# Notebook: a minibinder against a RelE-family toxin

The target was a RelE-family toxin from Acetobacter, the toxic half of a type II toxin-antitoxin system, in which a partner antitoxin normally holds the toxin in check. The sequence used may be one domain of it.

Target sequence: MNLEKTYTLSFLDISAREFNKLDSQIKLQFLAKLEEILKDPYNAPRLRGGLKNCFKIKLRSAGYRLVYKVNETEIEVLVVAVGKRNNDDIYNTAKKRI

The binder was a 90-residue minibinder. Each edit below was made on the best design so far, called the parent sequence.

Starting binder sequence: QKISFLEMLDEAGDDLEVLEGMSPSEQAKFARLAKLLKEAEKIEDEEVRKKEESKITAALQSSYLRMYKNYLKSQGYDFDSDDDDDDDDE

Predicted structure:
């Protein structure tokens, strides 16, 4: 039986700009992690508060974070914010965008 | 106000072509999927067209993402470095 669900990957215009400003190696590291995430996007740390259905990806050694939201109706992973770990504003920024 | 990953690749131009090294078999796969997408765009029934385009788009996306992951592995990158949470996460 071939029941499969593969999520599409999208960005907000603003999160795409944040992502595109990253060094190439940082972009590739996020894309590699997203390759696994798109098979099961709920298997990642879930965020709380006003960030419903949002999850995070961390690049611990590089100090970057990415917040994404899962839309089950569209079978979509939407990247909402990308930024440095030292800036605690990424989660407040993500709240404003969703 | 959204842009898909594939649209980002198209707009980025040569940045992601830094990952050049696509084998002939990879190039053929992308060409085949691109041709299938062009054919799907001709489907008259909107619901059928959207389903087919989505399926082919997901296949293209997965192929690109796997290629990038494999490239980083060939460069010695370790993907398992994120298993601990920092205290400043919510």
């Amino acid at each position: 039986m071939n029941l499969e669900k593969t999520y599409t990957l999208s960005f907000l215009d603003i999160s795409a700009r944040e992502f595109n400003k990253l060094d190439s190696q940082i972009k590739l590291q996020f894309l590699a992690k997203l390759e696994e995430i798109l098979k099961d996007p709920y298997n990642a740390p879930r965020l709380r508060g006003g960030l419903k259905n949002c999850f995070k990806i961390k690049l611990r050694s590089a100090g970057y974070r990415l917040v994404y939201k899962v839309n089950e109706t569209e079978i979509e992973v939407l990247v909402v914010a990308v930024g440095k770990r030292n800036n605690d504003d990424i989660y407040n920024t993500a709240k404003k965008r969703i | 106000q959204k842009i898909s990953f594939l649209e980002m690749l198209d707009e980025a131009g040569d940045d992601l072509e830094v990952l050049e090294g696509m084998s002939p078999s990879e190039q053929a796969k992308f060409a085949r999927l691109a041709k299938l997408l062009k054919e799907a765009e001709k489907i008259e029934d909107e619901e059928v067209r959207k389903k087919e385009e989505s399926k082919i788009t997901a296949a293209l996306q997965s192929s690109y993402l796997r290629m990038y992951k494999n490239y980083l592995k060939s460069q010695g990158y370790d993907f398992d470095s994120d298993d601990d949470d920092d205290d400043d996460d919510e």

The site on the target combined three surfaces. One was a helical face with greasy residues (L28, L31, A32) beside acids (E35, E36). Another was a strand edge running from T8 to L12, with E76 and L78 nearby. The third was a basic patch that included K56, K58, R60 and R65. On the binder, the N-terminal strand and helix 1 lay along the strand edge, helix 3 covered the helical face, and the acidic C-terminal tail approached the basic patch.

All structures here are models, and every verdict on binding is a computed prediction, not a measurement.

## 1. F79P

F79 sat in the loop after helix 3, with its aromatic ring against the target's A32. The edit replaced it with proline, which is smaller and more rigid. The mutant scored above the parent sequence, and F79P was carried forward. P79 still touched A32, so that contact does not explain the gain. One possible reason is that a rigid proline suits this loop better than a large exposed ring.

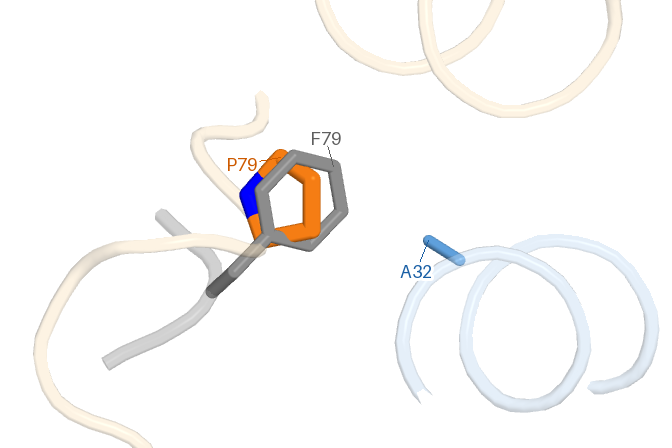
Close-up of F79P, with the old side chain in gray, the new one in orange and the target's A32 in blue. These views use one predicted model apiece and draw its polar contacts as dashes; some don't hold up in repeat predictions, and the text doesn't count them.

## 2. K2I + E90Q

K2, on the binder's N-terminal strand, paired its positive charge with the target's E76 and also lay against L78. E90, in the C-terminal tail, had no steady contact. The edits made these isoleucine and glutamine. Computed binding went down, and the parent sequence stayed. I2 kept L78 but lost the salt bridge, since isoleucine carries no charge to offer E76. That loss is the likelier cause, though the two edits were not separated here.

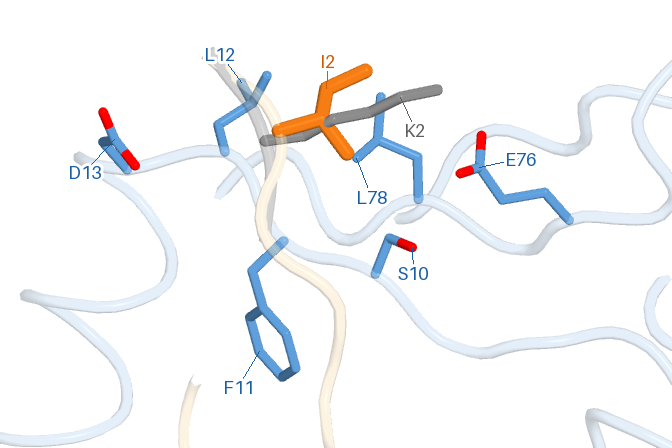
Close-up of K2I, with the target's S10, F11, L12, D13, E76 and L78.

## 3. Q1S

Q1, in the loop that opens the binder, made a hydrogen bond to the target's D13, backbone to backbone. The edit shortened its side chain to serine. The score barely moved, and the parent sequence was kept. S1 made the same bond, as might be expected when the side chain takes no part in it.

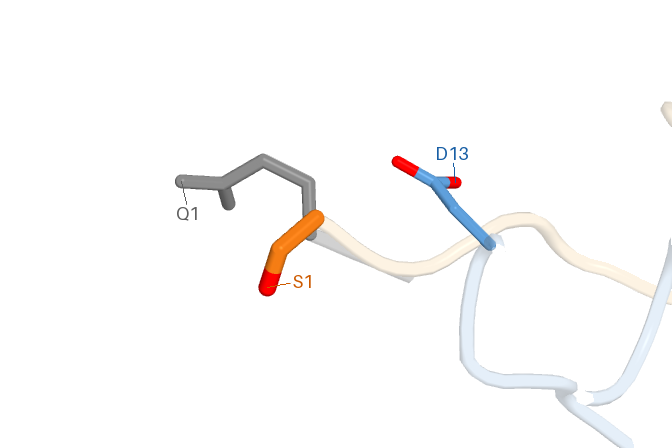
Close-up of Q1S, with the target's D13.

## 4. K2R + D88G

Here K2, still paired with E76 and resting on L78, became arginine. D88, an acidic tail residue bridged to the target's R60, became glycine. The predicted effect was neutral, and neither edit was carried forward. R2 kept both the salt bridge and the L78 contact, as its matching positive charge would allow. G88 had no steady contact, yet losing the R60 bridge brought no visible penalty.

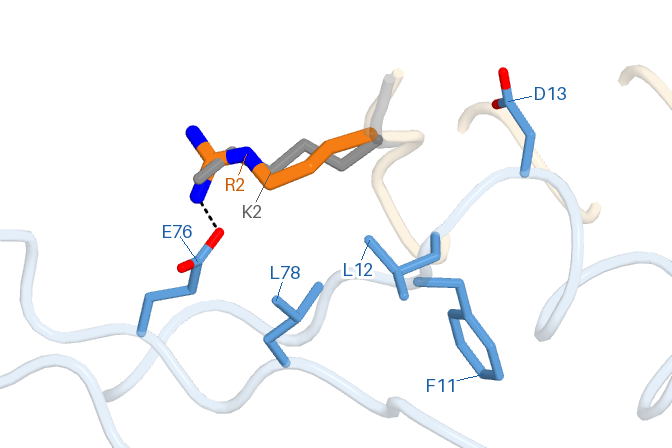
Close-up of K2R, with the target's F11, L12, D13, E76 and L78.

## 5. Y68W

Y68, on helix 3, lay across the target's L28 and L31. The edit exchanged it for tryptophan, a larger aromatic. The mutant was inferior by the score, and Y68 stayed. W68 held L28 but lost L31, and contacts made by K2 and L16 elsewhere on the binder also thinned. The bulkier ring probably fits this greasy patch less well.

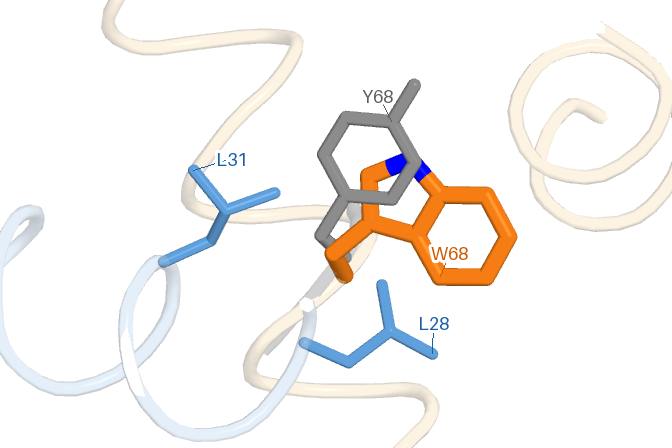
Close-up of Y68W, with the target's L28 and L31.

## 6. K2H + L65R

K2 was again the residue facing E76 and L78. L65, on helix 3, rested on the target's L31 and E35. The edits were histidine at 2 and arginine at 65. This mutant scored far below the parent sequence, which was retained. The model gave no trustworthy placement, so its contacts cannot be read. Arginine's charge is a poor match for greasy L31, but the blame cannot be divided between the two edits.

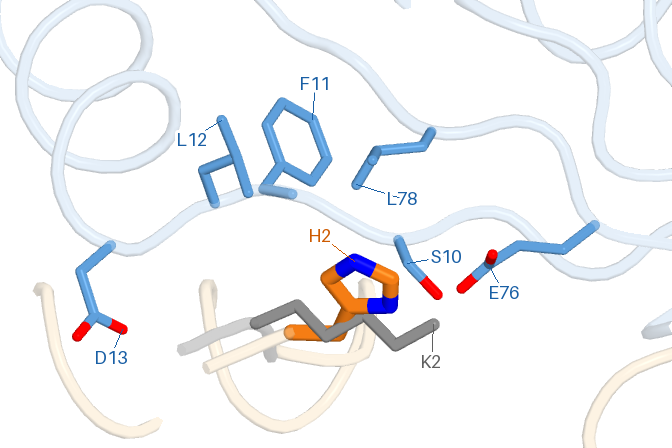
Close-up of K2H, with the target's S10, F11, L12, D13, E76 and L78.

## 7. M8L + A58N + Q61Y + D83Q

M8, on helix 1, filled a pocket lined by F11, A16, F19 and N20 of the target. On helix 3, A58 touched T6, and the side chain of Q61 hydrogen-bonded to the backbone of Y7 and L9. D83, in the tail, made only glancing contact with the basic patch. The four edits together were predicted to weaken binding, so none was kept. L8 and N58 held their old contacts. Y61 gave up the bonds to Y7 and L9 for others around L31 and E35, and the whole binder shifted. The set does not show which edit did the harm.

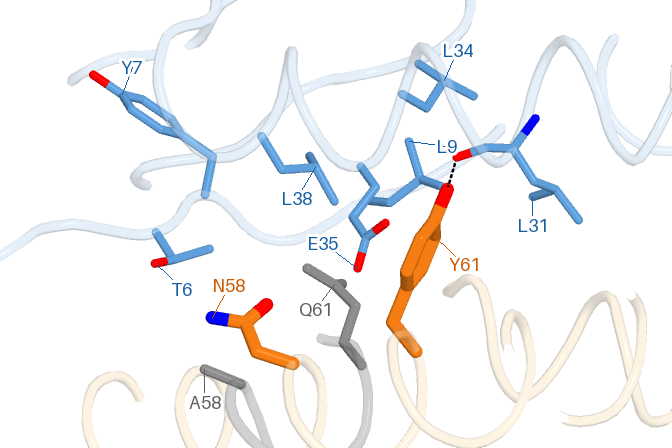
Close-up of Q61Y and A58N, with the target's T6, Y7, L9, L31, L34, E35 and L38.

## 8. M8L

This mutant carried the helix 1 edit alone, replacing M8 in its pocket of F11, A16, F19 and N20 with leucine. By the score it was level with the parent sequence, and M8 remained. L8 kept F11, A16 and F19 but not N20. Both side chains are greasy and similar in size, which probably explains the tie.

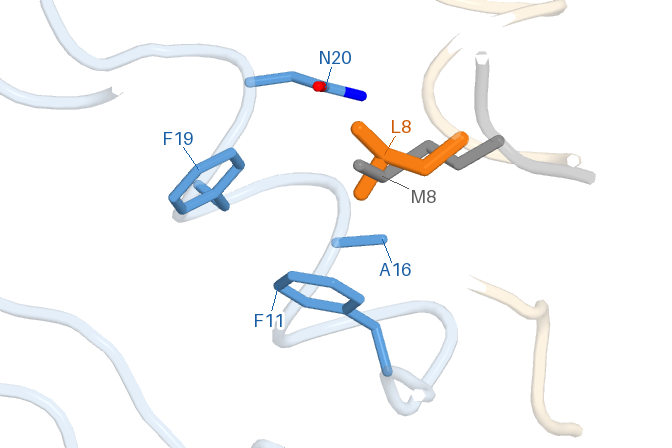
Close-up of M8L, with the target's F11, A16, F19 and N20.

## 9. D88G

D88 was tested alone, again starting from its salt bridge with the target's R60. Glycine removed the side chain. Computed binding was essentially unchanged, and the edit was not adopted. The neighboring acid D84 took over the bridge to R60, so a tail rich in acids can apparently cover for one that is lost.

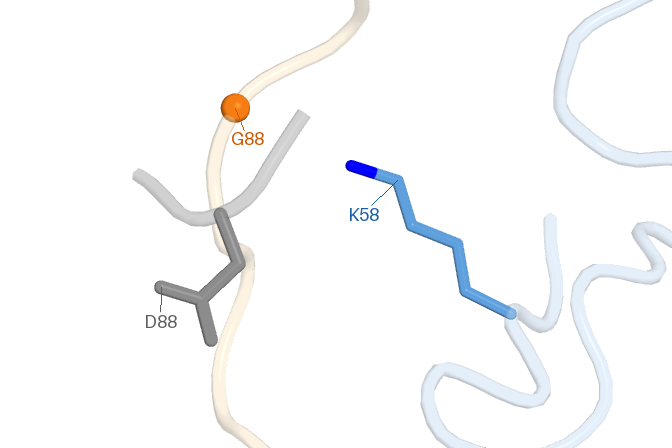
Close-up of D88G, the old binder laid onto the new pose, with the target's K58.

## 10. S54A + R66K

Both residues sat on helix 3. S54 had no steady contact with the target, and R66 only grazed E35. The edits made them alanine and lysine. The score showed no real difference, and the parent sequence stood. A54 still touched nothing and K66 still grazed E35, so there was little for either edit to change.

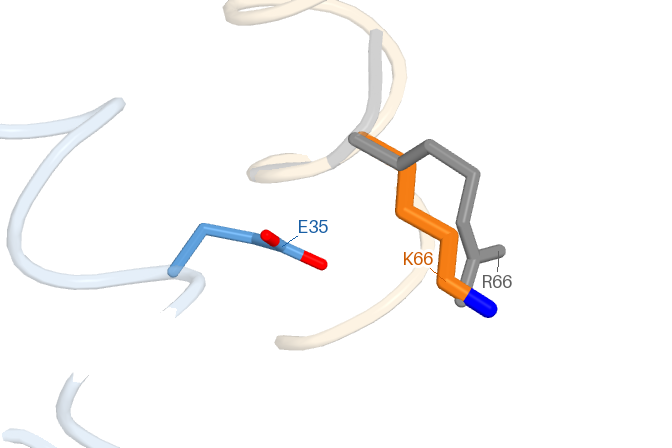
Close-up of R66K, with the target's E35.

## 11. Q1W + P79I

Q1 held D13 through its backbone, and P79 touched A32. The edits placed tryptophan at 1 and isoleucine at 79. The predicted effect was negative, and neither was carried forward. W1 kept the D13 bond and I79 even added L28, but the binder shifted and L16 lost its contacts with S24 and K27. Extra greasy surface at these two loop positions did not pay, though the pair cannot be split.

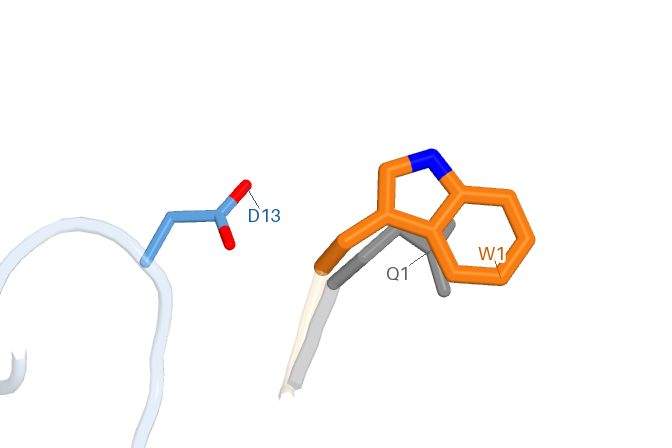
Close-up of Q1W, with the target's D13.

## 12. F5W + Y68F + D80E + D85A

F5, on helix 1, hydrogen-bonded through its backbone to L9 and packed against L9, F11 and L31. Y68 covered L28 and L31. In the tail, D80 touched nothing steadily and D85 lay near K58 and R60. With all four edited, the mutant fell far below the parent sequence, which was kept. No reliable placement emerged, so the contacts offer no explanation and no single edit can be blamed.

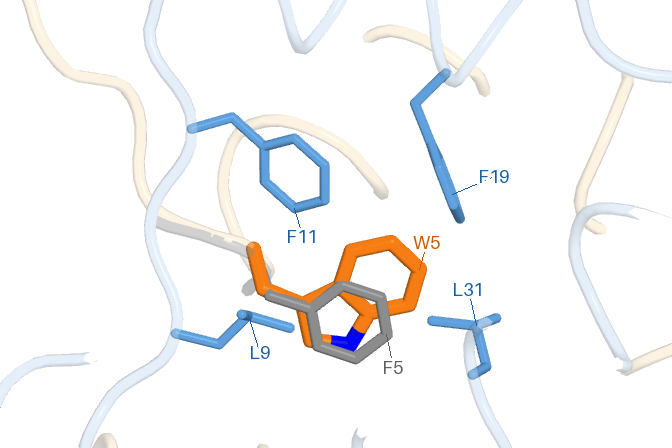
Close-up of F5W, with the target's L9, F11, F19 and L31.

## 13. Q1S + M8L + S54K + E90Q

Q1 bonded to D13 by its backbone and M8 filled the F11, A16 and F19 pocket, while S54 and E90 had no steady contact. The four edits together were predicted to strengthen binding, and all were carried forward. S1 and L8 largely kept the old contacts, and Q90 made none. K54 was the newcomer, reaching the target's E74 with a salt bridge and a hydrogen bond to its backbone. Since Q1S and M8L had each been neutral alone, K54's positive charge beside an acid is a plausible source of the gain, but it was not isolated.

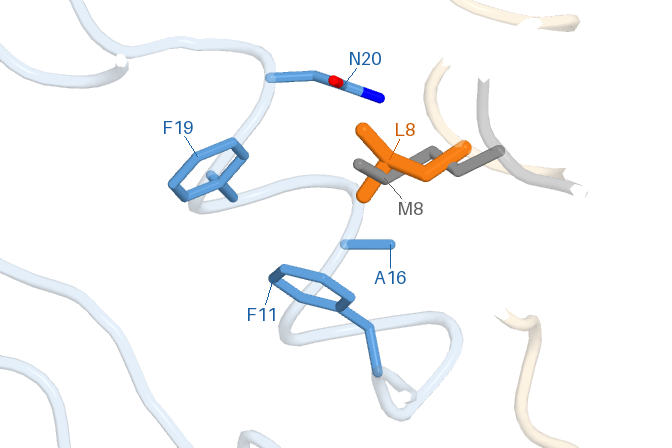
Close-up of M8L, with the target's F11, A16, F19 and N20.

## 14. A58L + D88E

In the new parent sequence, A58 on helix 3 only grazed T6 and T8, and D88 in the tail had no steady contact. The edits made them leucine and glutamate. The mutant was superior by the score, and both were carried forward. L58 settled against T6 and T8, and E88 formed a salt bridge with R65. More greasy surface and a longer acid could each have helped, and the pair leaves their shares open.

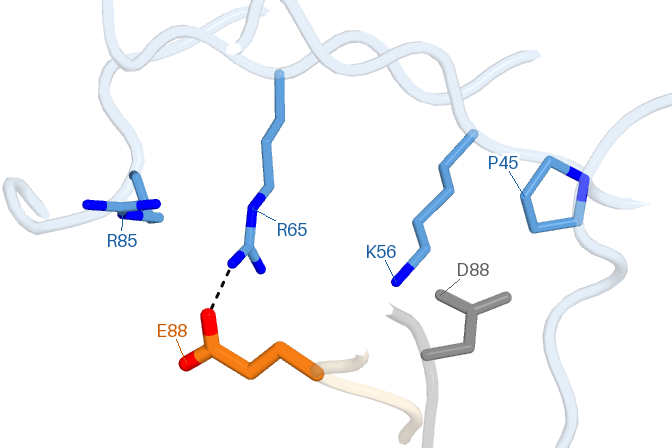
Close-up of D88E, with the target's P45, K56, R65 and R85.

## 15. I3V + L65I

I3, on the N-terminal strand, bonded to F11 backbone to backbone and packed on A16. L65, on helix 3, lay on L31 and E35. Valine and isoleucine replaced them. Computed binding dropped sharply, and the parent sequence stayed. V3 kept the F11 bond but exchanged A16 for D13, and I65 lost L31. Less greasy contact is the likely reason, though the size of the fall is more than these small changes readily explain.

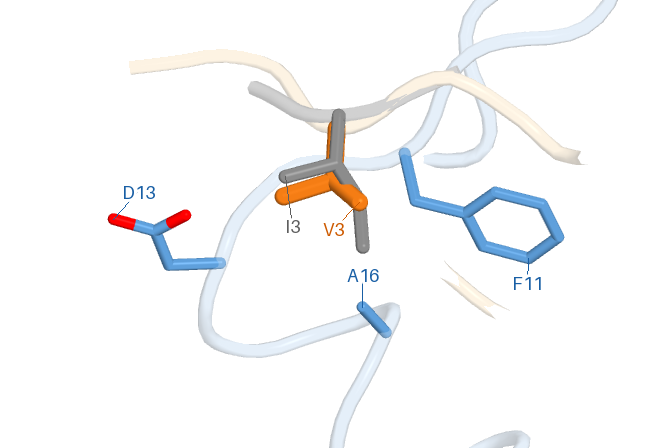
Close-up of I3V, with the target's F11, D13 and A16.

## 16. K54H

K54, on helix 3, hydrogen-bonded to the backbone of the target's E74. The edit made it histidine. The mutant matched the parent sequence by the score, and K54 was retained. H54 left E74 and packed on I75 instead, and one contact may have made up for the other.

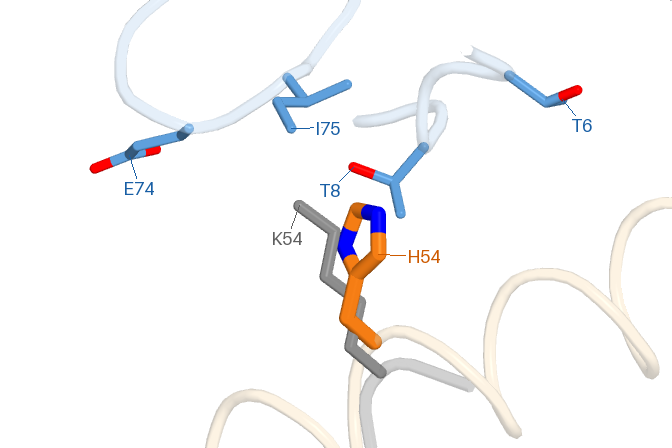
Close-up of K54H, with the target's T6, T8, E74 and I75.

## The final design

The best design was the mutant with A58L + D88E. Relative to the start it carried Q1S, M8L, S54K, A58L, F79P, D88E and E90Q, and its predicted score was far above the starting one.

Final binder sequence: SKISFLELLDEAGDDLEVLEGMSPSEQAKFARLAKLLKEAEKIEDEEVRKKEEKKITLALQSSYLRMYKNYLKSQGYDPDSDDDDDDEDQ

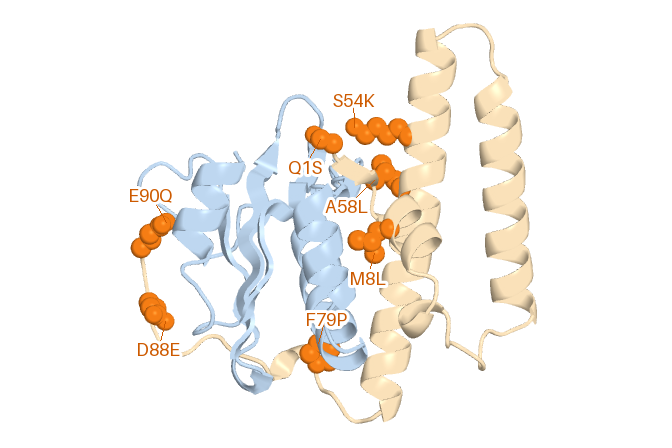
The whole final complex, target pale blue and binder pale orange, with the side chains that differ from the start as orange spheres.

## What this target wants from a binder

The predictions favor a binder that covers the helical face with well-fitted greasy side chains. Y68 belongs over L28 and L31, where tryptophan scored lower. L65 belongs on L31 and E35. Both sets that changed it fell far, though each also changed another residue.

Along the strand edge, position 2 favors a positive charge facing E76: arginine matched lysine, while the sets with isoleucine or histidine fell. Position 3 is best left as isoleucine, with the doubt that valine was tried only alongside L65I. Position 8 accepts methionine or leucine. Position 1 bonds through its backbone, so a small serine serves as well as glutamine.

Leucine at 58, lysine at 54 and glutamate at 88 all came in with gains, but none was proven alone, and histidine at 54 did equally well. At 79, proline is favored over phenylalanine.

What to avoid is a bulky replacement on the packed face, an uncharged residue opposite E76, and many simultaneous changes to residues already in contact.